# Mutating a nanobody against acetyltransferase MshD

Target, acetyltransferase MshD: MEQLVMRWTNDGSPAVMPQVPEGLGLTALPEMKDGVEQWLDVVQYGLSEGRQGREYYDTVMVGRENYDAQYCYLITDGDRAAATVTVIFDNAKADGYIHMVACREEYRGRGIGTYMNALSVWLLKTHGMKTAYLTTDDWRIPAIKSYLRAGFTPDLSTDDFRARWEKILSGIGKR

Starting nanobody, numbered sequentially along the chain: DVQLVESGGGLVQPGGSLRLSCAASESISGAGYMAWYRQGPGEQRELVAVIVSTGNTNYADSVKGRFTISRDNAKNMVYLLMSNLRPEDTAVYYCNRGGIDPWGQGTQVTVSS

All structures and effects described here were predicted by computation, and none was measured experimentally.

1. The first mutant carried G98→S and G99→D in the nanobody's CDR3. G98 had grazed the target's L169, S170 and G173, while G99 had formed a backbone hydrogen bond with its S170. Predicted binding was essentially unchanged, and the starting design remained the current lead. D99 lost that bond, S98 made one to the target's G173 backbone, and framework L47 gained contact with target W165, so gains and losses may have cancelled.

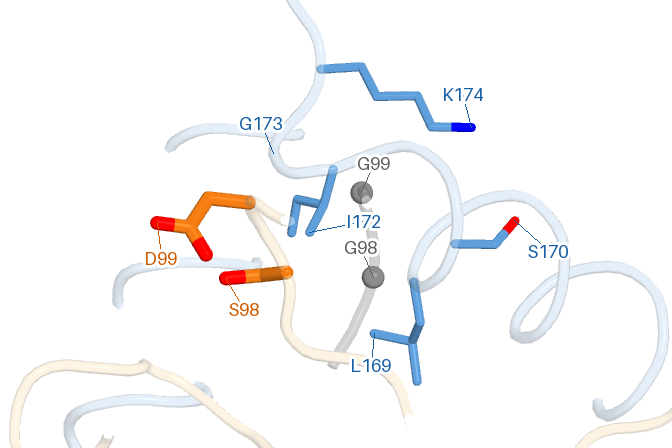
G98→S and G99→D near target S170 and G173, with old side chains in gray, new ones in orange and target residues in blue. Throughout, dashed lines are the polar contacts of just the one model drawn; only those that persist from model to model count as bonds in the text.

2. T54→P and N58→G altered CDR2, where T54 had rested against the target's G151 and N58 had hydrogen-bonded to its T153 and P154 backbone. The pair was predicted to diminish binding greatly. No reliable bound arrangement emerged. Proline restricts a backbone and glycine loosens it, so either could have disturbed the loop.

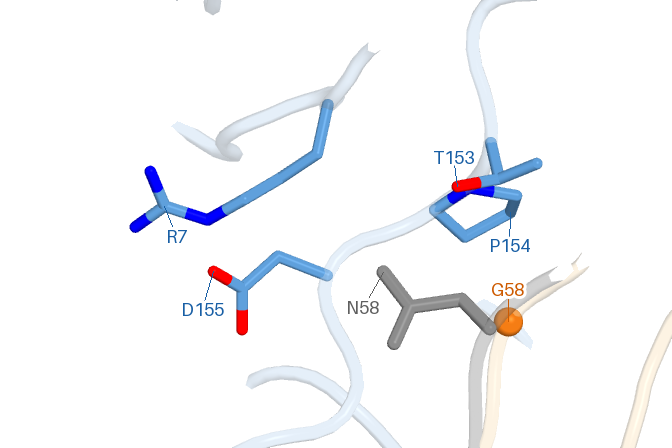
N58→G, overlaid on the current lead's pose, near target T153 and P154.

3. G32→R in CDR1 was paired with V50→L in CDR2. G32 had only brushed the target's L148, and V50 its P154 and L156. Predicted binding fell sharply, and the nanobody's placement became uncertain. Arginine may have been repelled by the target's nearby R149, or leucine may have needed more room than valine.

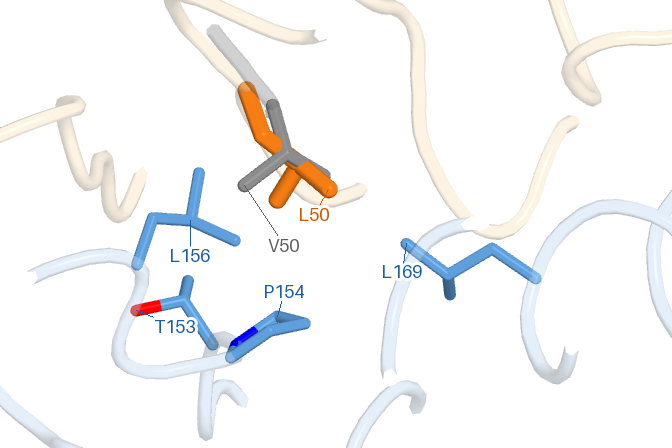
V50→L beside target P154, L156 and L169.

4. Next came Y33→E and N58→Y. In CDR1, Y33 had lain against the target's L169 and hydrogen-bonded to its backbone, while N58 had bonded to target T153 and P154. This mutant was predicted to diminish binding and gave no dependable complex. A charged glutamate is a poor partner for leucine, and tyrosine may have been too bulky at 58.

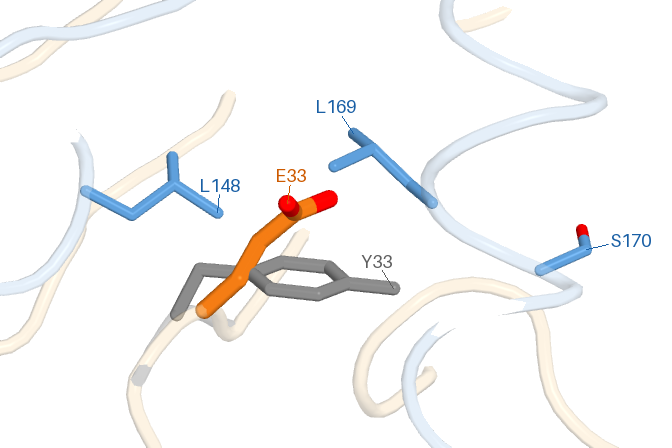
Y33→E, overlaid on the current lead's pose, near target L148 and L169.

5. S53→K lengthened a CDR2 residue that had skimmed the target's L148 and R149, and N58→M removed the amide bonded to its T153 and P154. A large drop in binding was predicted, with no settled docking position. Lysine put positive charge near target R149, a plausible cause, although the longer side chain at 58 could also have contributed.

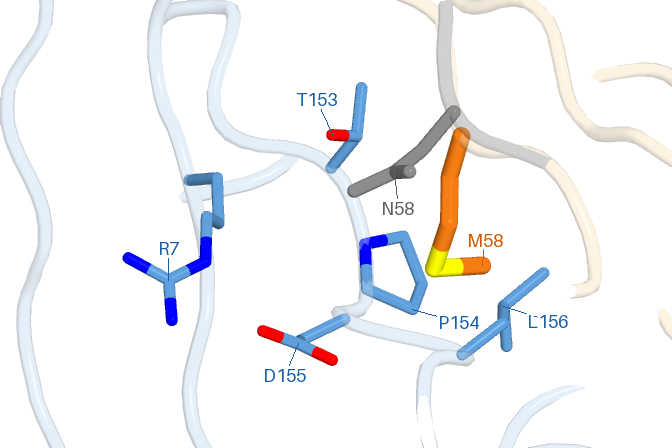
N58→M, overlaid on the current lead's pose, near target T153, P154 and L156.

6. This mutant combined T54→W and Y59→I, both in CDR2. T54 had contacted the target's G151, and Y59 had been at the fringe of its L156. Together they were predicted to diminish binding severely. With no trustworthy structure, the cause was unclear: tryptophan may have fitted poorly, or the loop may have depended on the tyrosine for its shape.

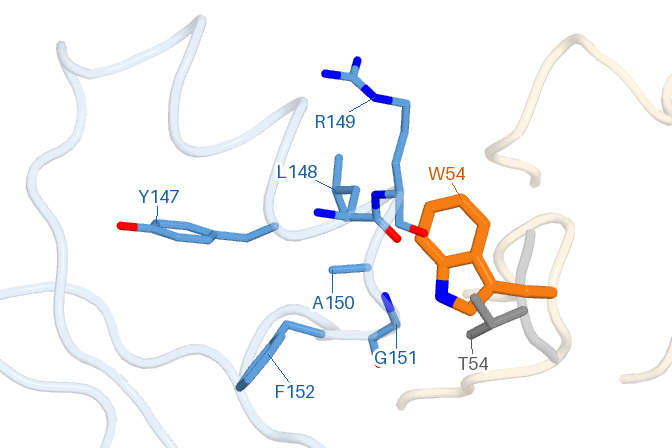
T54→W, overlaid on the current lead's pose, near target R149 and G151.

7. V50→L returned, now with S53→N. The old residues had made only glancing contacts, V50 with the target's P154 and L156, and S53 with its L148 and R149. Predicted binding declined, and the binding mode was unresolved. Both mutants containing L50 had now lost ground, which suggested limited space there, though neither tested it alone.

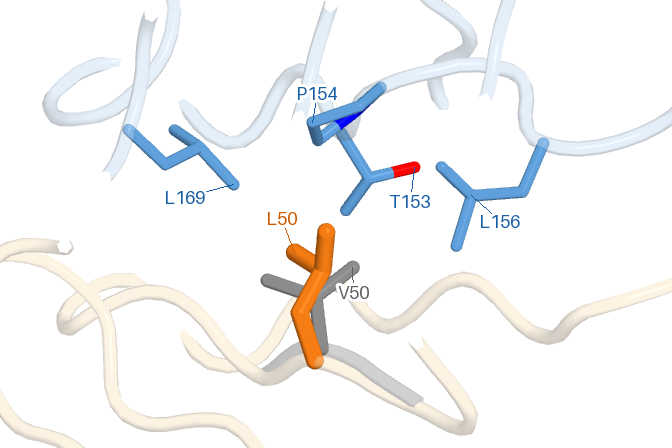
V50→L, overlaid on the current lead's pose, near target P154 and L156.

8. G32→L and Y33→R changed neighbors in CDR1. G32 had sat at the edge of the target's L148, and the Y33 ring against its L169. The mutations were predicted to diminish binding substantially, leaving no credible pose. Like glutamate earlier, arginine at 33 offered a charge to a hydrophobic surface, and leucine at 32 may have added crowding.

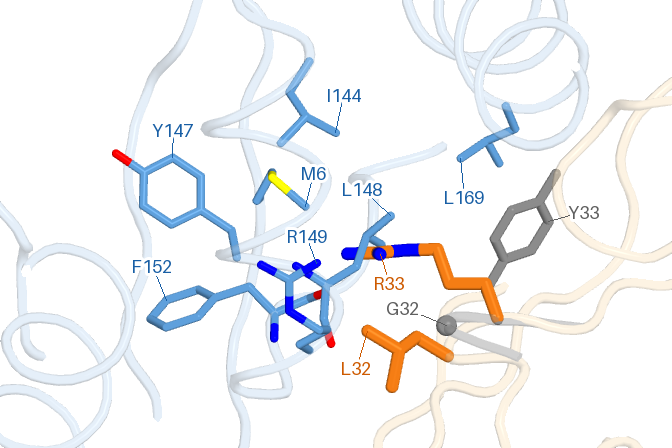
Y33→R and G32→L, overlaid on the current lead's pose, near target L148, R149 and L169.

9. T57→S in CDR2 accompanied G98→L in CDR3. T57 had marginal contact with the target's T153, as G98 did with its L169, S170 and G173. Binding was predicted to be much weaker, and the complex was poorly defined. Serine had been tolerated at 98, so leucine may simply have been too large beside the target's helix.

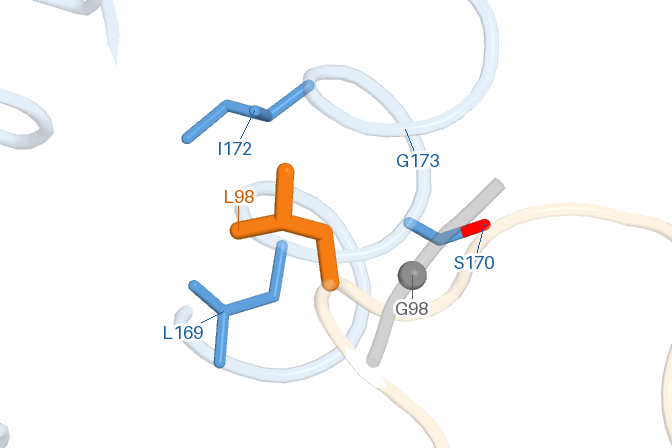
G98→L beside target L169, S170 and G173.

10. T54→N replaced the residue resting on the target's G151, and Y59→I again replaced the one grazing its L156. The prediction was a steep loss of binding, without a reliable orientation. This mutant and the sixth shared I59, making it a suspect, but both had also given up T54.

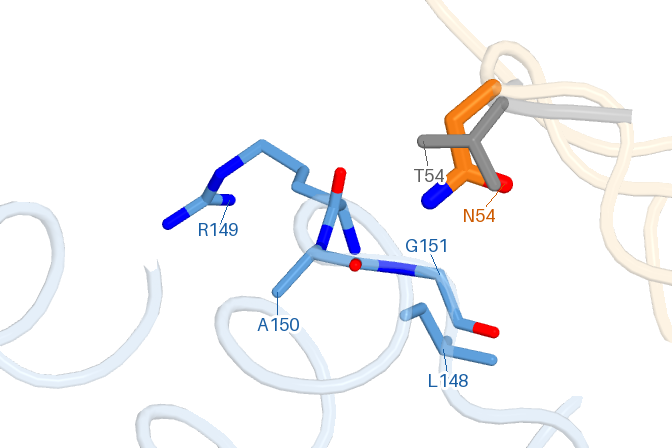
T54→N, overlaid on the current lead's pose, near target R149 and G151.

11. Y59→W and G98→N enlarged two residues with faint contacts, Y59 to the target's L156 and G98 to its L169, S170 and G173. They were predicted to diminish binding markedly. No convincing complex formed in the model. Asparagine, like leucine, may have exceeded the space at 98, although the larger ring at 59 could equally have been responsible.

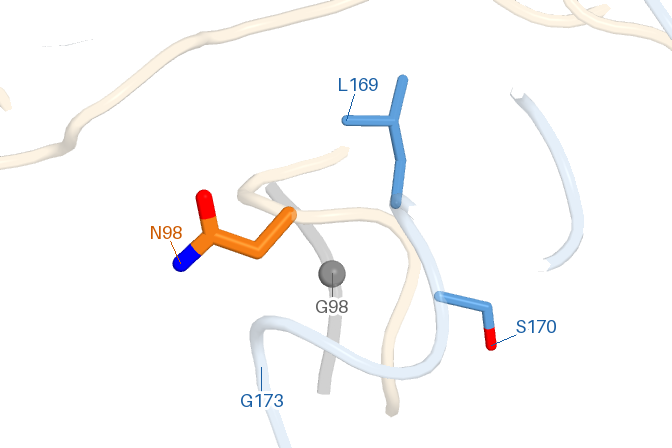
G98→N beside target L169, S170 and G173.

12. N56→I in CDR2 was combined with G99→T in CDR3. N56 had touched the target's G151 and hydrogen-bonded to its backbone, and G99 had bonded to target S170. Predicted binding dropped heavily, and the docking was ambiguous. Isoleucine cannot make a side-chain hydrogen bond, a likely cost at 56. Position 99 had accepted aspartate, but branched threonine might have suited it less.

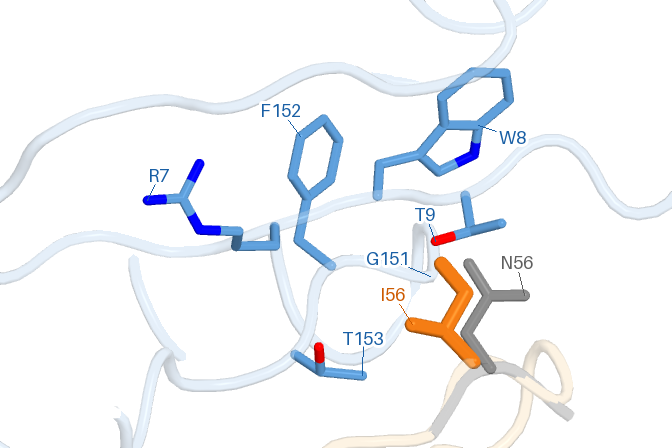
N56→I, overlaid on the current lead's pose, near target G151 and T153.

13. Y33→F removed the hydroxyl from the ring that had contacted and hydrogen-bonded to the target's L169, while T57→A trimmed a residue brushing its T153. The pair was predicted to boost binding greatly and became the current lead. F33 lost the hydrogen bond but lay against both L169 and I172 of the target, while A57 still only brushed T153. In CDR3, G98 gained a backbone hydrogen bond to target S170, and I100 gained contacts with target S170 and K174. A fully nonpolar ring may have let the nanobody settle better against this helix, though neither mutation was tested alone.

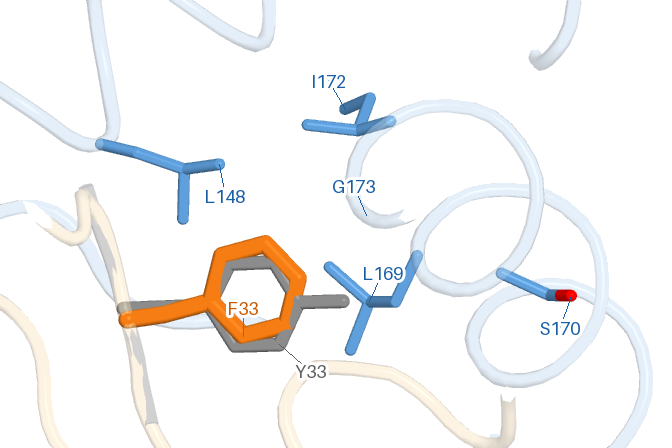
Y33→F beside target L169 and I172.

14. G32→D and I100→V were added to the current lead, in which G32 had no lasting target contact and I100 lay against the target's S170, G173 and K174. A large boost in binding was predicted, and both mutations were carried forward. D32 met the target's R149 and formed a salt bridge with it, while V100 kept the same three partners. The new charge pair was the likeliest explanation, consistent with the poor showing of arginine and leucine at 32, but valine may also have helped.

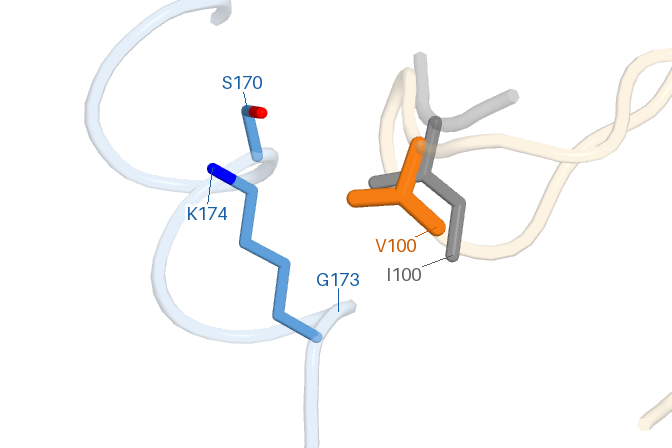
I100→V beside target S170, G173 and K174.

15. M34→L changed a CDR1 residue without steady target contact, and N58→A removed the side chain that had bonded to the target's T153 and P154. Predicted binding stayed about the same, so the current lead was kept. L34 also made no steady contact, A58 merely skimmed target T153, P154 and L156, and V50 lost its contact with P154. The N58 hydrogen bonds thus seemed dispensable here, unless L34 compensated. Earlier losses involving 58 may have reflected bulk, backbone flexibility or the accompanying mutations.

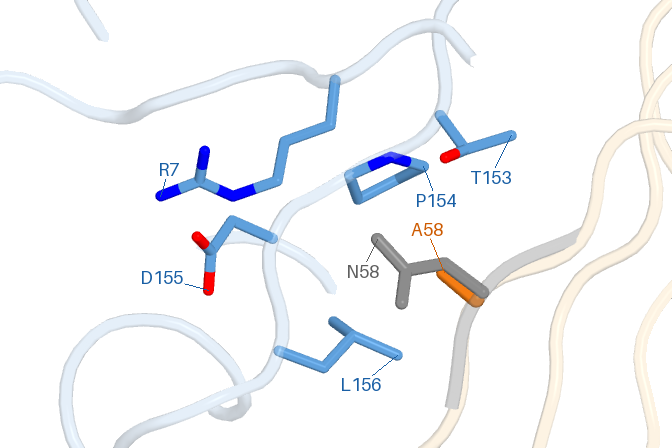
N58→A beside target T153, P154 and L156.

16. V52→Y in CDR2 came with R97→S in CDR3. V52 had nestled against the target's L148, G151 and T153, whereas R97 had just reached its L169 and G173. This mutant was predicted to diminish binding drastically and could not be placed with confidence. Tyrosine probably overfilled the space that valine occupied, although losing arginine might also have reshaped CDR3.

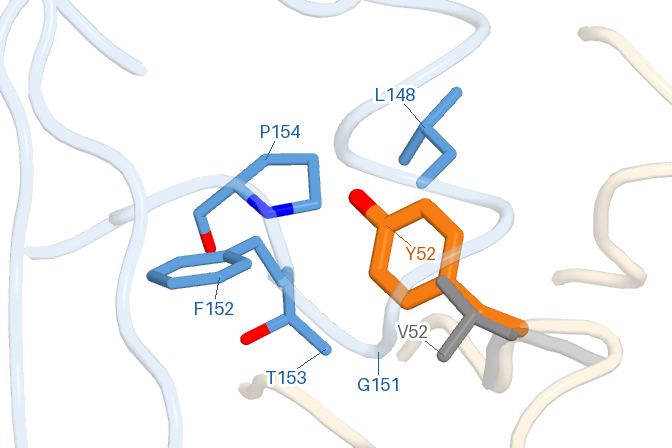
V52→Y, overlaid on the current lead's pose, near target L148, G151 and T153.

17. F33→G removed the ring lying against the target's L169 and I172, and Y59→W enlarged the residue grazing its L156. Predicted binding fell far below that of the current lead, with no well-defined complex. Glycine presumably left the hydrophobic patch uncovered, but W59 had appeared in an earlier loss and may have shared responsibility.

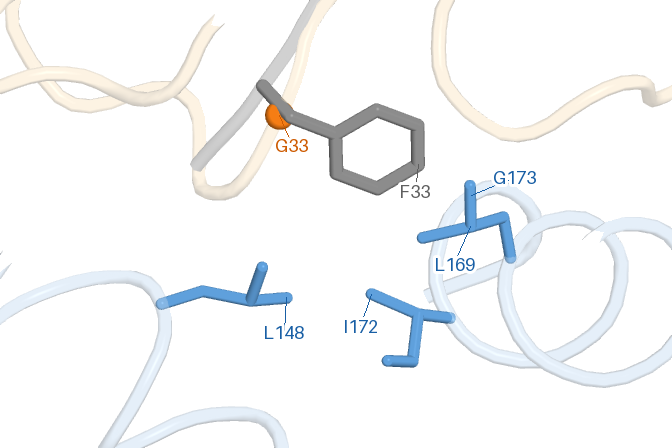
F33→G, overlaid on the current lead's pose, near target L169 and I172.

The best design was the fourteenth mutant, carrying G32→D, Y33→F, T57→A and I100→V. It had a confidently modelled interface and was predicted to bind far better than the starting nanobody.

Final nanobody: DVQLVESGGGLVQPGGSLRLSCAASESISGADFMAWYRQGPGEQRELVAVIVSTGNANYADSVKGRFTISRDNAKNMVYLLMSNLRPEDTAVYYCNRGGVDPWGQGTQVTVSS

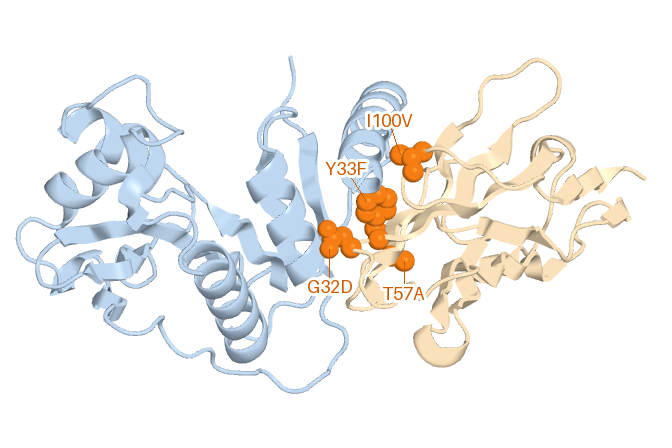
The whole final complex, with the target in pale blue, the nanobody in pale orange and the side chains that differ from the start as orange spheres.

Against this target, the predictions favored an acidic residue at nanobody position 32 facing the target's R149, and a nonpolar aromatic ring at 33 covering its L169 and I172. In CDR3, they favored a small residue at 98, whose backbone could bond to the target's helix, and a compact hydrophobic residue at 100 against target S170, G173 and K174. In CDR2, the best design kept V50, V52 and T54 along the target's L148 to P154 stretch, with N56 bonded to its G151 backbone. Alanine was accepted at 57 and 58. The framework contributed too, with E46 forming a salt bridge to target R162, L47 contacting target L156 and E166, and D61 contacting target S157, although these positions were never varied.

The predictions disfavored positive charge near the target's R149, a charged residue or glycine at nanobody position 33, added bulk at 50, 52 or 58, anything larger than serine at 98, and replacement of T54, N56 or Y59. Because every mutant carried two mutations, these cautions describe patterns across pairs rather than isolated effects.